# Mutations at the interface between a nanobody and RsmD

Target, the 16S rRNA (guanine(966)-N(2))-methyltransferase RsmD from a Bacillota bacterium: MRIITGTAKGHRLKSLKGQQTRPTADRVKEAVFNVLNPVIAGSHFLDLFAGTGNVGIEALSRGAEYAIFIDENPAACQVIKENLEKTRLLDRAEVYRQDARRAIEILSRRGKQFTLIFVDPPYRQGLVEPVLRLIDQNNLLVQAGWIIVESGANEQLPETVGRLSLFRRATYGDTRISYYQLGGVSPLANQRGEDRRMI

Starting nanobody: EVQLAESGGGLVEPGGSLRLSCAASGRGFRIIFMGWGRQAPGKQRELVATINSRGGTFYVDSVKGRFTISRDNAKNTVYLQMNSLKPEDTAVYYCNAVFSRNGRIVGQSWGQGTQVTVSS

Predicted complex (target, then binder):
């Protein structure tokens, strides 16, 4: 995997114990970031199943303000840190070894919100919908924000999850990218910590 | 706190044009995005267009080529030029801003909305 554009363009990222770079994966990443191009600069990015940091580091390279990387694998977290050092992006990043669902709850308690959240769990393990529901319930996504989901092309993903609505989908061979945004927001709902109306 | 003031809505015939504006006021915040959402009767609010602090724009497919978002950073004002309006563009249009302090998002705001009606 390599960084396709930005301040770290052309850097080859260290991979886990593996040996493969996949030309198709680079092409899928390029397609995703072409869609994200108008919203990536100045973004606050969450890479929730970060792996080697491929997607989150690309976001930083393209001008994301800040990125948080979550992976439960300690070897992956170490590789992410090495890749961030290599690309000189570590000062705009935090890396946490944590399960994704637990991380959502912790980030919420710390008052963190994101403009872009990337969700790439292991395919076909039924993880996408529960993770989307937790993101919604924990208010991690700002109103103008997007969630980008990578999944297998034959996985059935819901059109709505709580307040999240699918607004774009694209298939690239056996990979599907689904884009969600928040809908159904009250016009008067401003600021974090807003009070609910009593009956 | 960031407050948003919208203007420019109204009644227009199909094929006509309107220009919406939204001024943001407030101190001590950096505005990361400004944009427009809309809510048609009986539907959820949808994002229409955004512009980030570096001029990057996004449009939903249903308005591409017809709507143009722009931003005057000196005035903290966002504009939506709406051309070739169709009856399905009828909605309340809401201005949106996402803002940060010390490199962290601290909030977001929506305006009170401005009605756009496209009808013969």

The site on RsmD consisted largely of loops, at Pro38–Gly42, Glu65, Gly111–Thr115 and Val142–Ala144, with neighboring strands contributing His44, Tyr66, Trp146 and Phe167. Residues were numbered sequentially along each chain, without an antibody scheme. All structures and changes in binding came from computation, and none from experiment.

Every mutation was in the nanobody. Each mutant was made from and compared with the parent sequence, the best design at that point, and was carried forward only where stated.

## The CDR3 loop and the target's aromatic patch

Ile105→Met altered a CDR3 residue that lay against target His44, Gln113, Phe114 and Val142. It was predicted to improve binding greatly, and the mutant became the parent sequence. The pose shifted, bringing the methionine onto target Gly111 and Lys112. Binder Ser100 and Arg104 gained hydrogen bonds to target Glu65 and Tyr66, respectively, and the arginine's charge no longer sat close to that of target Lys112. The benefit may have come from this wider rearrangement.

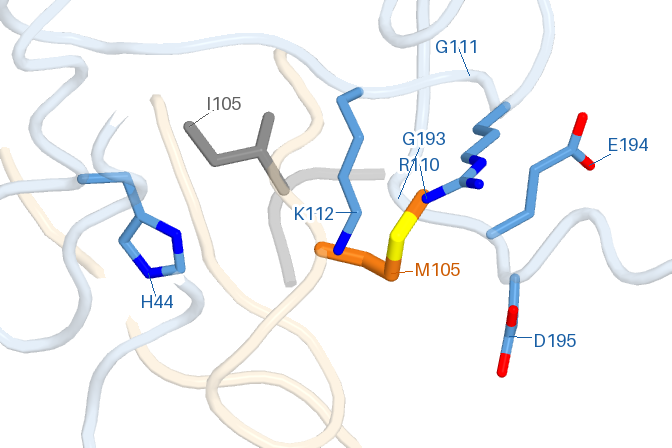
Ile105→Met near target His44, Gly111 and Lys112, with the old side chain gray, the new one orange and target residues blue. In every panel, a dashed line is a polar contact in that particular model; the discussion ignores those that don't recur across predictions.

In Thr50→Asp/Phe58→Tyr, the original threonine grazed target Ala144, while the phenylalanine rested on target Trp146 and Phe167. The pair was predicted to be very harmful. The aspartate remained marginal, and in a shifted pose the tyrosine left the aromatic patch and only brushed target Gln181. Either an added charge or an added hydroxyl could have been costly beside these nonpolar surfaces.

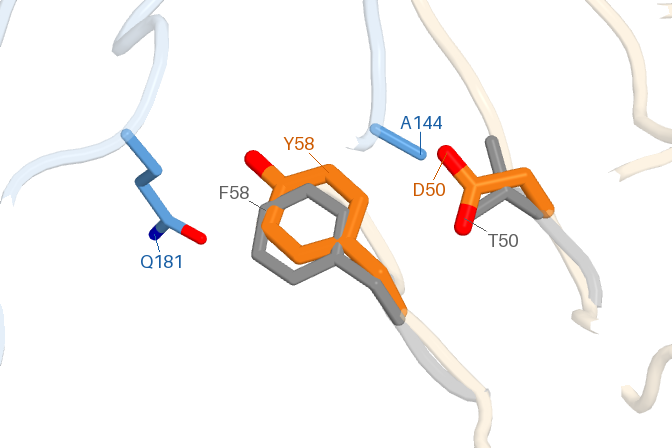
Thr50→Asp/Phe58→Tyr with target Ala144 and Gln181, the parent overlaid on the mutant's pose.

## The surface around target Gly42 and His44

Ile32→Arg/Phe99→Leu/Gly107→Ala replaced a CDR1 isoleucine touching target Gly42 and Thr115, along with two CDR3 residues lacking stable contacts. Binding was predicted to be severely impaired. No reliable pose emerged, so any cause was conjectural, although a long, charged arginine may have fitted poorly in the isoleucine's place.

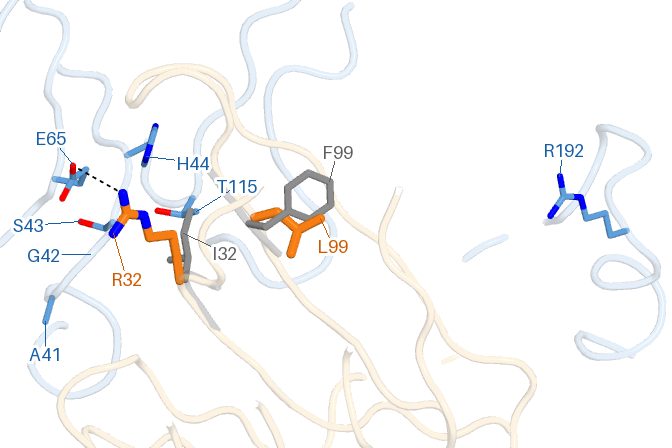
Ile32→Arg and Phe99→Leu with target Gly42, His44, Glu65 and Thr115.

Ser100→His/Gly103→Arg/Met105→Pro lay entirely in CDR3. The serine had hydrogen-bonded to target Glu65, the glycine had skimmed target His44, Glu65 and Tyr66, and the methionine had contacted target Gly111 and Lys112. This combination was predicted to be highly harmful, and the nanobody could not be placed with confidence. Loss of the serine's bond or a proline-imposed bend in the loop might have been responsible.

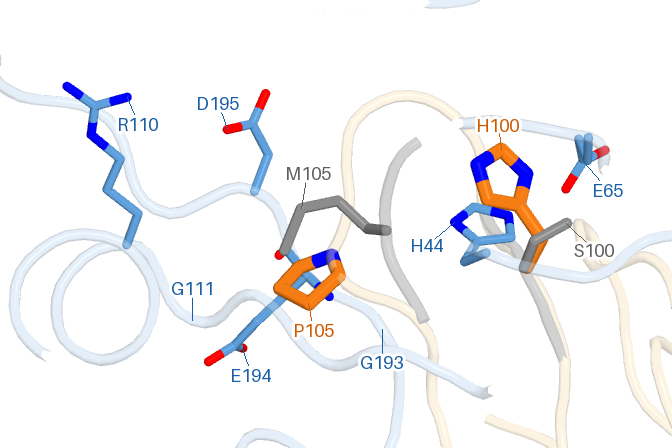
Ser100→His and Met105→Pro overlaid on the parent's pose, with target His44, Glu65 and Gly111.

Phe33→Leu/Met105→Ile removed a ring lying on target Thr115 and Ala144, and the methionine beside target Gly111 and Lys112. Predicted binding was essentially unchanged. The leucine kept contact with target Ala144, and the restored isoleucine regained its original partners as the pose moved, while binder Ser100 lost its hydrogen bond. Position 105 thus appeared to have two workable arrangements, whose merit depended on the surrounding sequence.

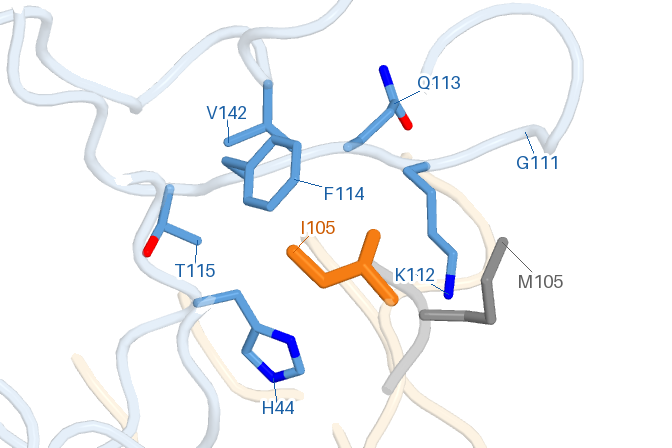
Met105→Ile among target His44, Gln113, Phe114 and Val142.

## CDR2 and the target's Pro38–Ala41 loop

Before Ile32→Leu/Asn52→Gln/Phe58→Trp, the isoleucine touched target Gly42 and Thr115, the asparagine hydrogen-bonded to the backbone of target Pro38, and the phenylalanine occupied the aromatic patch. The mutations were predicted to impair binding. Glutamine preserved the bond and reached target Val39, but the pose shifted, the leucine's contacts loosened, and the tryptophan left target Trp146 and Phe167. Poorer shape matching seemed the likely cause.

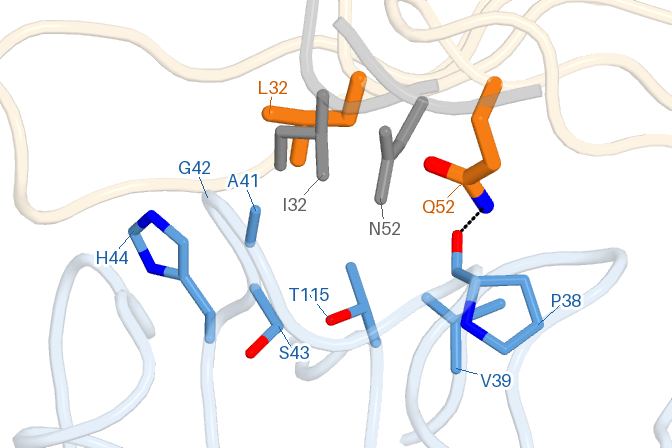
Ile32→Leu and Asn52→Gln with target Pro38, Val39, Gly42 and Thr115.

Arg54→Asn/Thr57→Leu/Phe99→Asp changed an arginine resting on target Ala41, a threonine at the edge of target Pro38, and a phenylalanine with no consistent partner. The set was predicted to be harmless but brought no gain. The new asparagine still met target Ala41, and binder Asn52 moved its hydrogen bond to that alanine's backbone. These probably peripheral positions tolerated quite different chemistry.

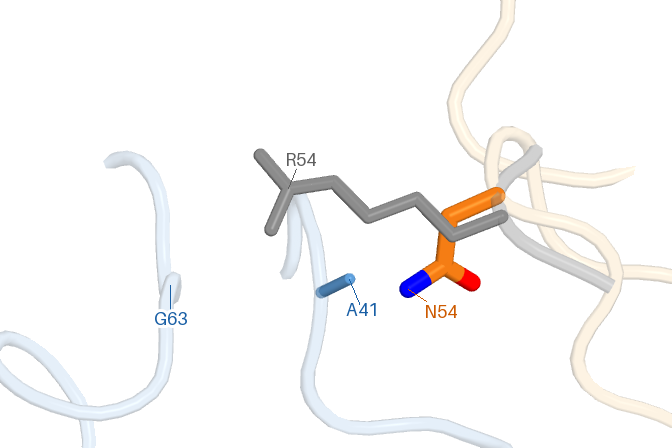
Arg54→Asn with target Ala41 and Gly63.

Arg54→Gly/Arg101→Gly/Met105→Ile replaced the same arginine, a second one without stable contacts, and the methionine on target Gly111 and Lys112. A large impairment of binding was predicted. Binder Gly54 scarcely reached target Ala41, and Gly101 remained unengaged. In an altered pose, the isoleucine met target His44 and Gln113, while binder Arg104 lost hydrogen bonds to target Asp91 and Lys112. Two added glycines may have made the loops too flexible.

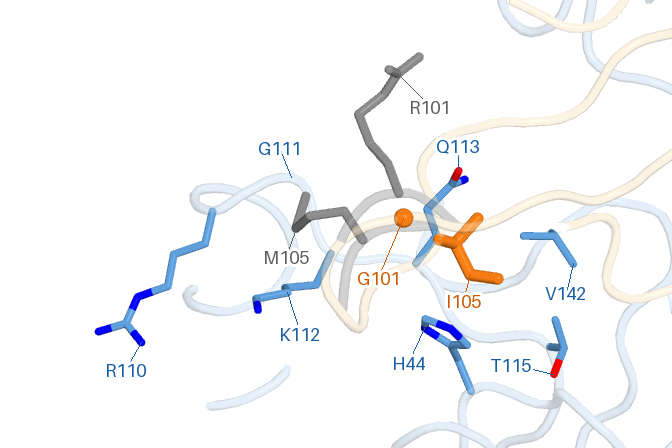
Arg101→Gly and Met105→Ile with target His44, Lys112 and Gln113.

## Target Glu65 and the aromatic contacts

Phe33→Leu/Gly103→Phe altered the ring on target Thr115 and Ala144 and the glycine lightly touching target His44, Glu65 and Tyr66. Together they were predicted to be helpful, and both entered the parent sequence. The leucine made only glancing contacts, whereas the new phenylalanine settled against target Glu65. That added packing plausibly contributed, although neither mutation was tested alone.

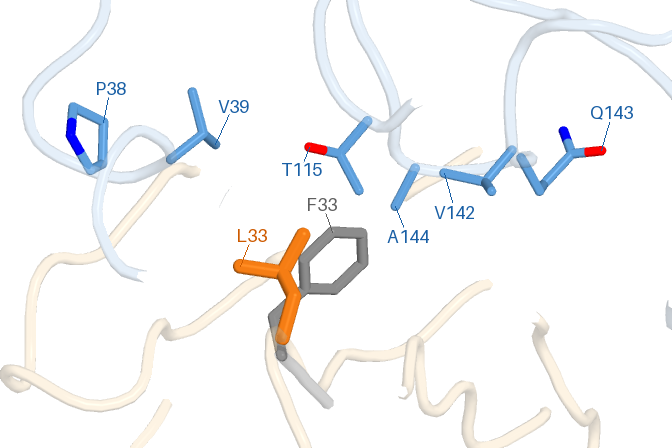
Phe33→Leu with target Pro38, Thr115 and Ala144.

Arg30→Glu/Phe58→Leu replaced the salt-bridge partner of target Glu65 and the ring now touching target Pro38, Trp146 and Phe167. This was predicted to impair binding sharply. The glutamate found no stable partner, the leucine missed target Phe167, and binder Ser100 lost its hydrogen bond in a shifted pose. Charge repulsion and reduced aromatic packing were both plausible causes.

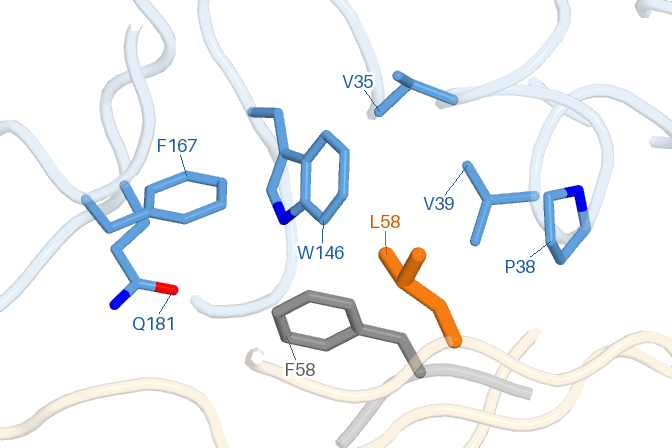
Phe58→Leu with target Pro38, Trp146 and Phe167.

In Arg54→Gly/Gln108→Asp, the arginine had touched target Ala41 and hydrogen-bonded to the backbone of target Arg62. The glutamine had lain against target Val142 and Gln143, bonding to the latter's backbone. The pair was predicted to be harmless, leaving binding about level. Glycine lost the arginine's contacts, aspartate kept the glutamine's, and binder Val106 gained contact with target Phe114. Binder Arg54 therefore seemed dispensable here.

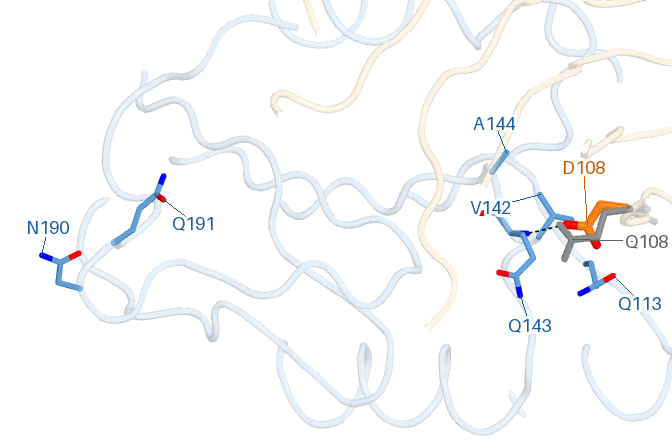
Gln108→Asp with target Val142 and Gln143.

Phe58→Ile/Ser100→His/Gly107→Tyr changed the ring on the aromatic patch, the serine bonded to target Glu65, and a glycine grazing target Arg192. Substantial harm to binding was predicted. The isoleucine touched target Pro38, Val39 and Trp146 but not Phe167, the histidine did not retain the serine's bond, and the tyrosine had no steady partner. These losses probably outweighed new contacts made by binder Phe103.

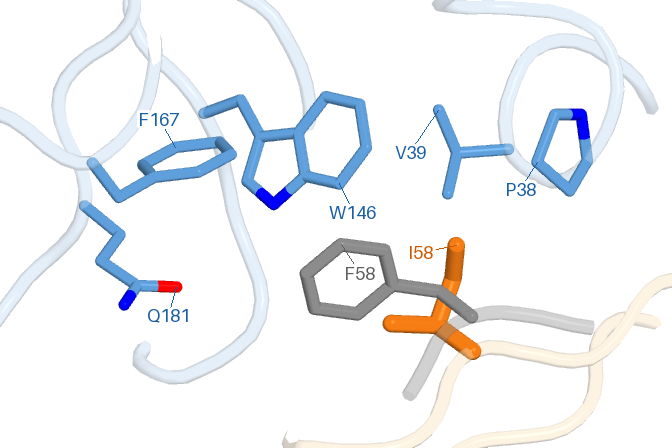
Phe58→Ile with target Pro38, Val39, Trp146 and Phe167.

## CDR1 and the CDR2 turn

Leu33→Pro/Arg101→Gln involved only light contacts, the leucine's with target Pro38 and Ala144 and the arginine's with target Arg192. The mutations were predicted to be very harmful, and no dependable pose was found. The old contacts did not explain this, but proline may have distorted the CDR1 backbone.

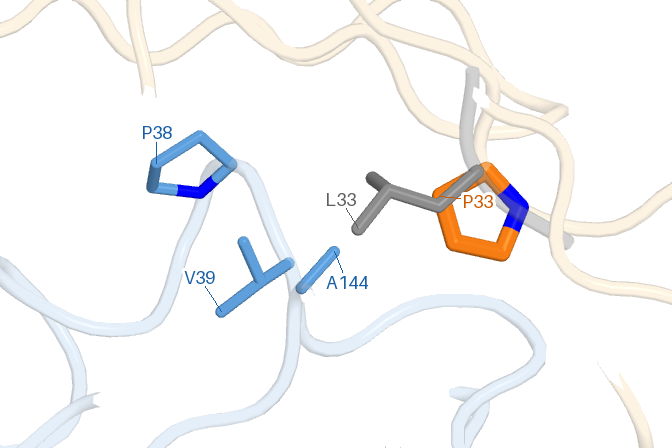
Leu33→Pro with target Pro38, Val39 and Ala144.

Ser53→Leu enlarged a residue that just reached target Ala41. It was predicted to be neutral. The leucine packed against that alanine, suggesting that extra hydrophobic contact there was worth little.

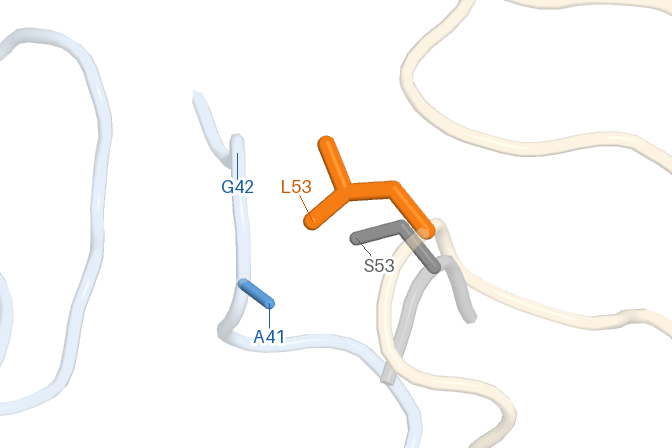
Ser53→Leu with target Ala41 and Gly42.

Ile32→Ala/Gly56→Leu shortened the side chain on target Gly42 and added bulk where glycine had skimmed target Pro38. The combination was predicted to impair binding greatly and gave no trustworthy pose. Lost isoleucine packing or strain in the CDR2 turn could have accounted for this.

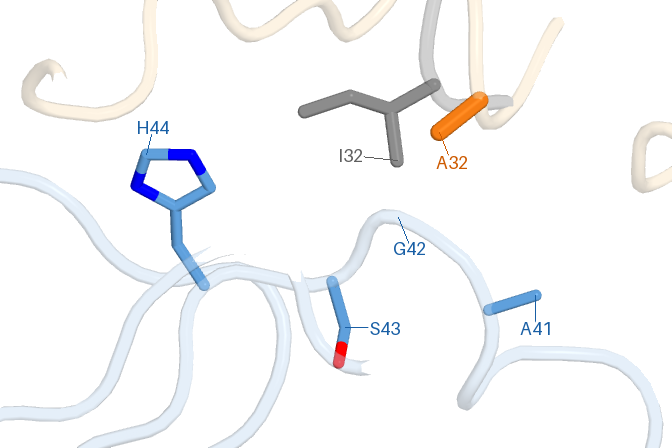
Ile32→Ala with target Ala41, Gly42 and His44.

## The surface around target Val142

Met105→Ile/Gly107→Ala/Gln108→Asp changed the methionine on target Gly111 and Lys112, the glycine near target Arg192, and the glutamine on target Val142 and Gln143. It was predicted to improve binding, and this mutant became the parent sequence. With a shift in pose, the isoleucine returned to target His44, Gln113, Phe114 and Val142. The aspartate preserved the glutamine's contacts, and the alanine made no stable ones. Binder Ile32, Leu33 and Phe103 gained packing on target His44, Ala144 and Tyr66, respectively. A closer overall fit was the likely reason, but no single mutation could be credited.

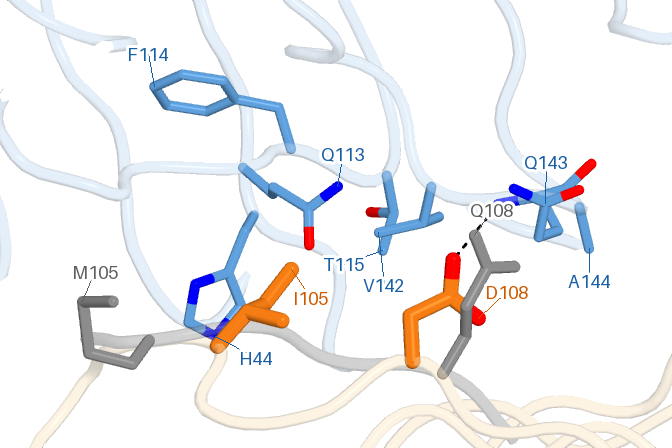
Met105→Ile and Gln108→Asp with target His44, Phe114, Val142 and Gln143.

Ser53→Asp/Val98→Gln replaced a serine bordering target Ala41 and Gly42 and a valine seated on target Val142. The pair was predicted to be severely harmful, with no reliable placement of the nanobody. A larger, polar glutamine may have disrupted the contact between the valines, though the added charge could also have mattered.

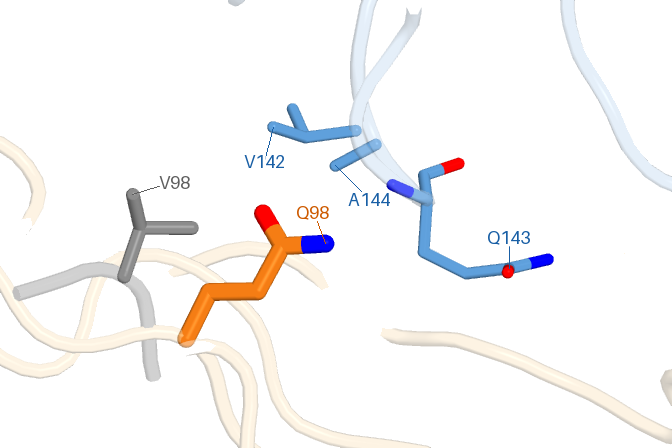
Val98→Gln with target Val142, Gln143 and Ala144.

## The whole interface

The best design carried Phe33→Leu/Gly103→Phe/Gly107→Ala/Gln108→Asp, with position 105 back at isoleucine. Its interface was modelled with confidence, and it was predicted to bind far better than the starting nanobody.

Final sequence: EVQLAESGGGLVEPGGSLRLSCAASGRGFRIILMGWGRQAPGKQRELVATINSRGGTFYVDSVKGRFTISRDNAKNTVYLQMNSLKPEDTAVYYCNAVFSRNFRIVADSWGQGTQVTVSS

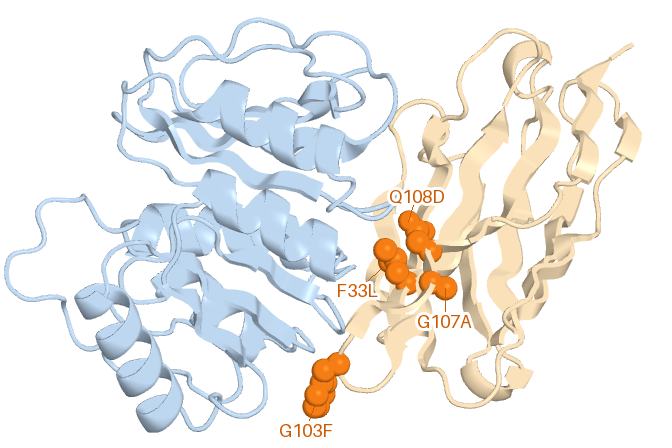
The final complex, with the target pale blue, the binder pale orange and side chains differing from the start as orange spheres.

The predictions favored a binder with nonpolar side chains of closely matched shape: Phe58 on target Trp146 and Phe167, Ile32 by target His44, and Val98 and Ile105 around target Val142, with methionine a context-dependent alternative at 105. At target Glu65, they favored a salt bridge from binder Arg30, a hydrogen bond from Ser100 and packing from Phe103. Binder positions 53, 54, 57, 99 and 108 each accepted some variation.

The changes to avoid, inferred from combined mutations, were replacing binder Phe58 even with another aromatic residue, altering Ile32, reversing the charge at 30, placing histidine at 100 or glutamine at 98, and introducing proline at 33 or 105.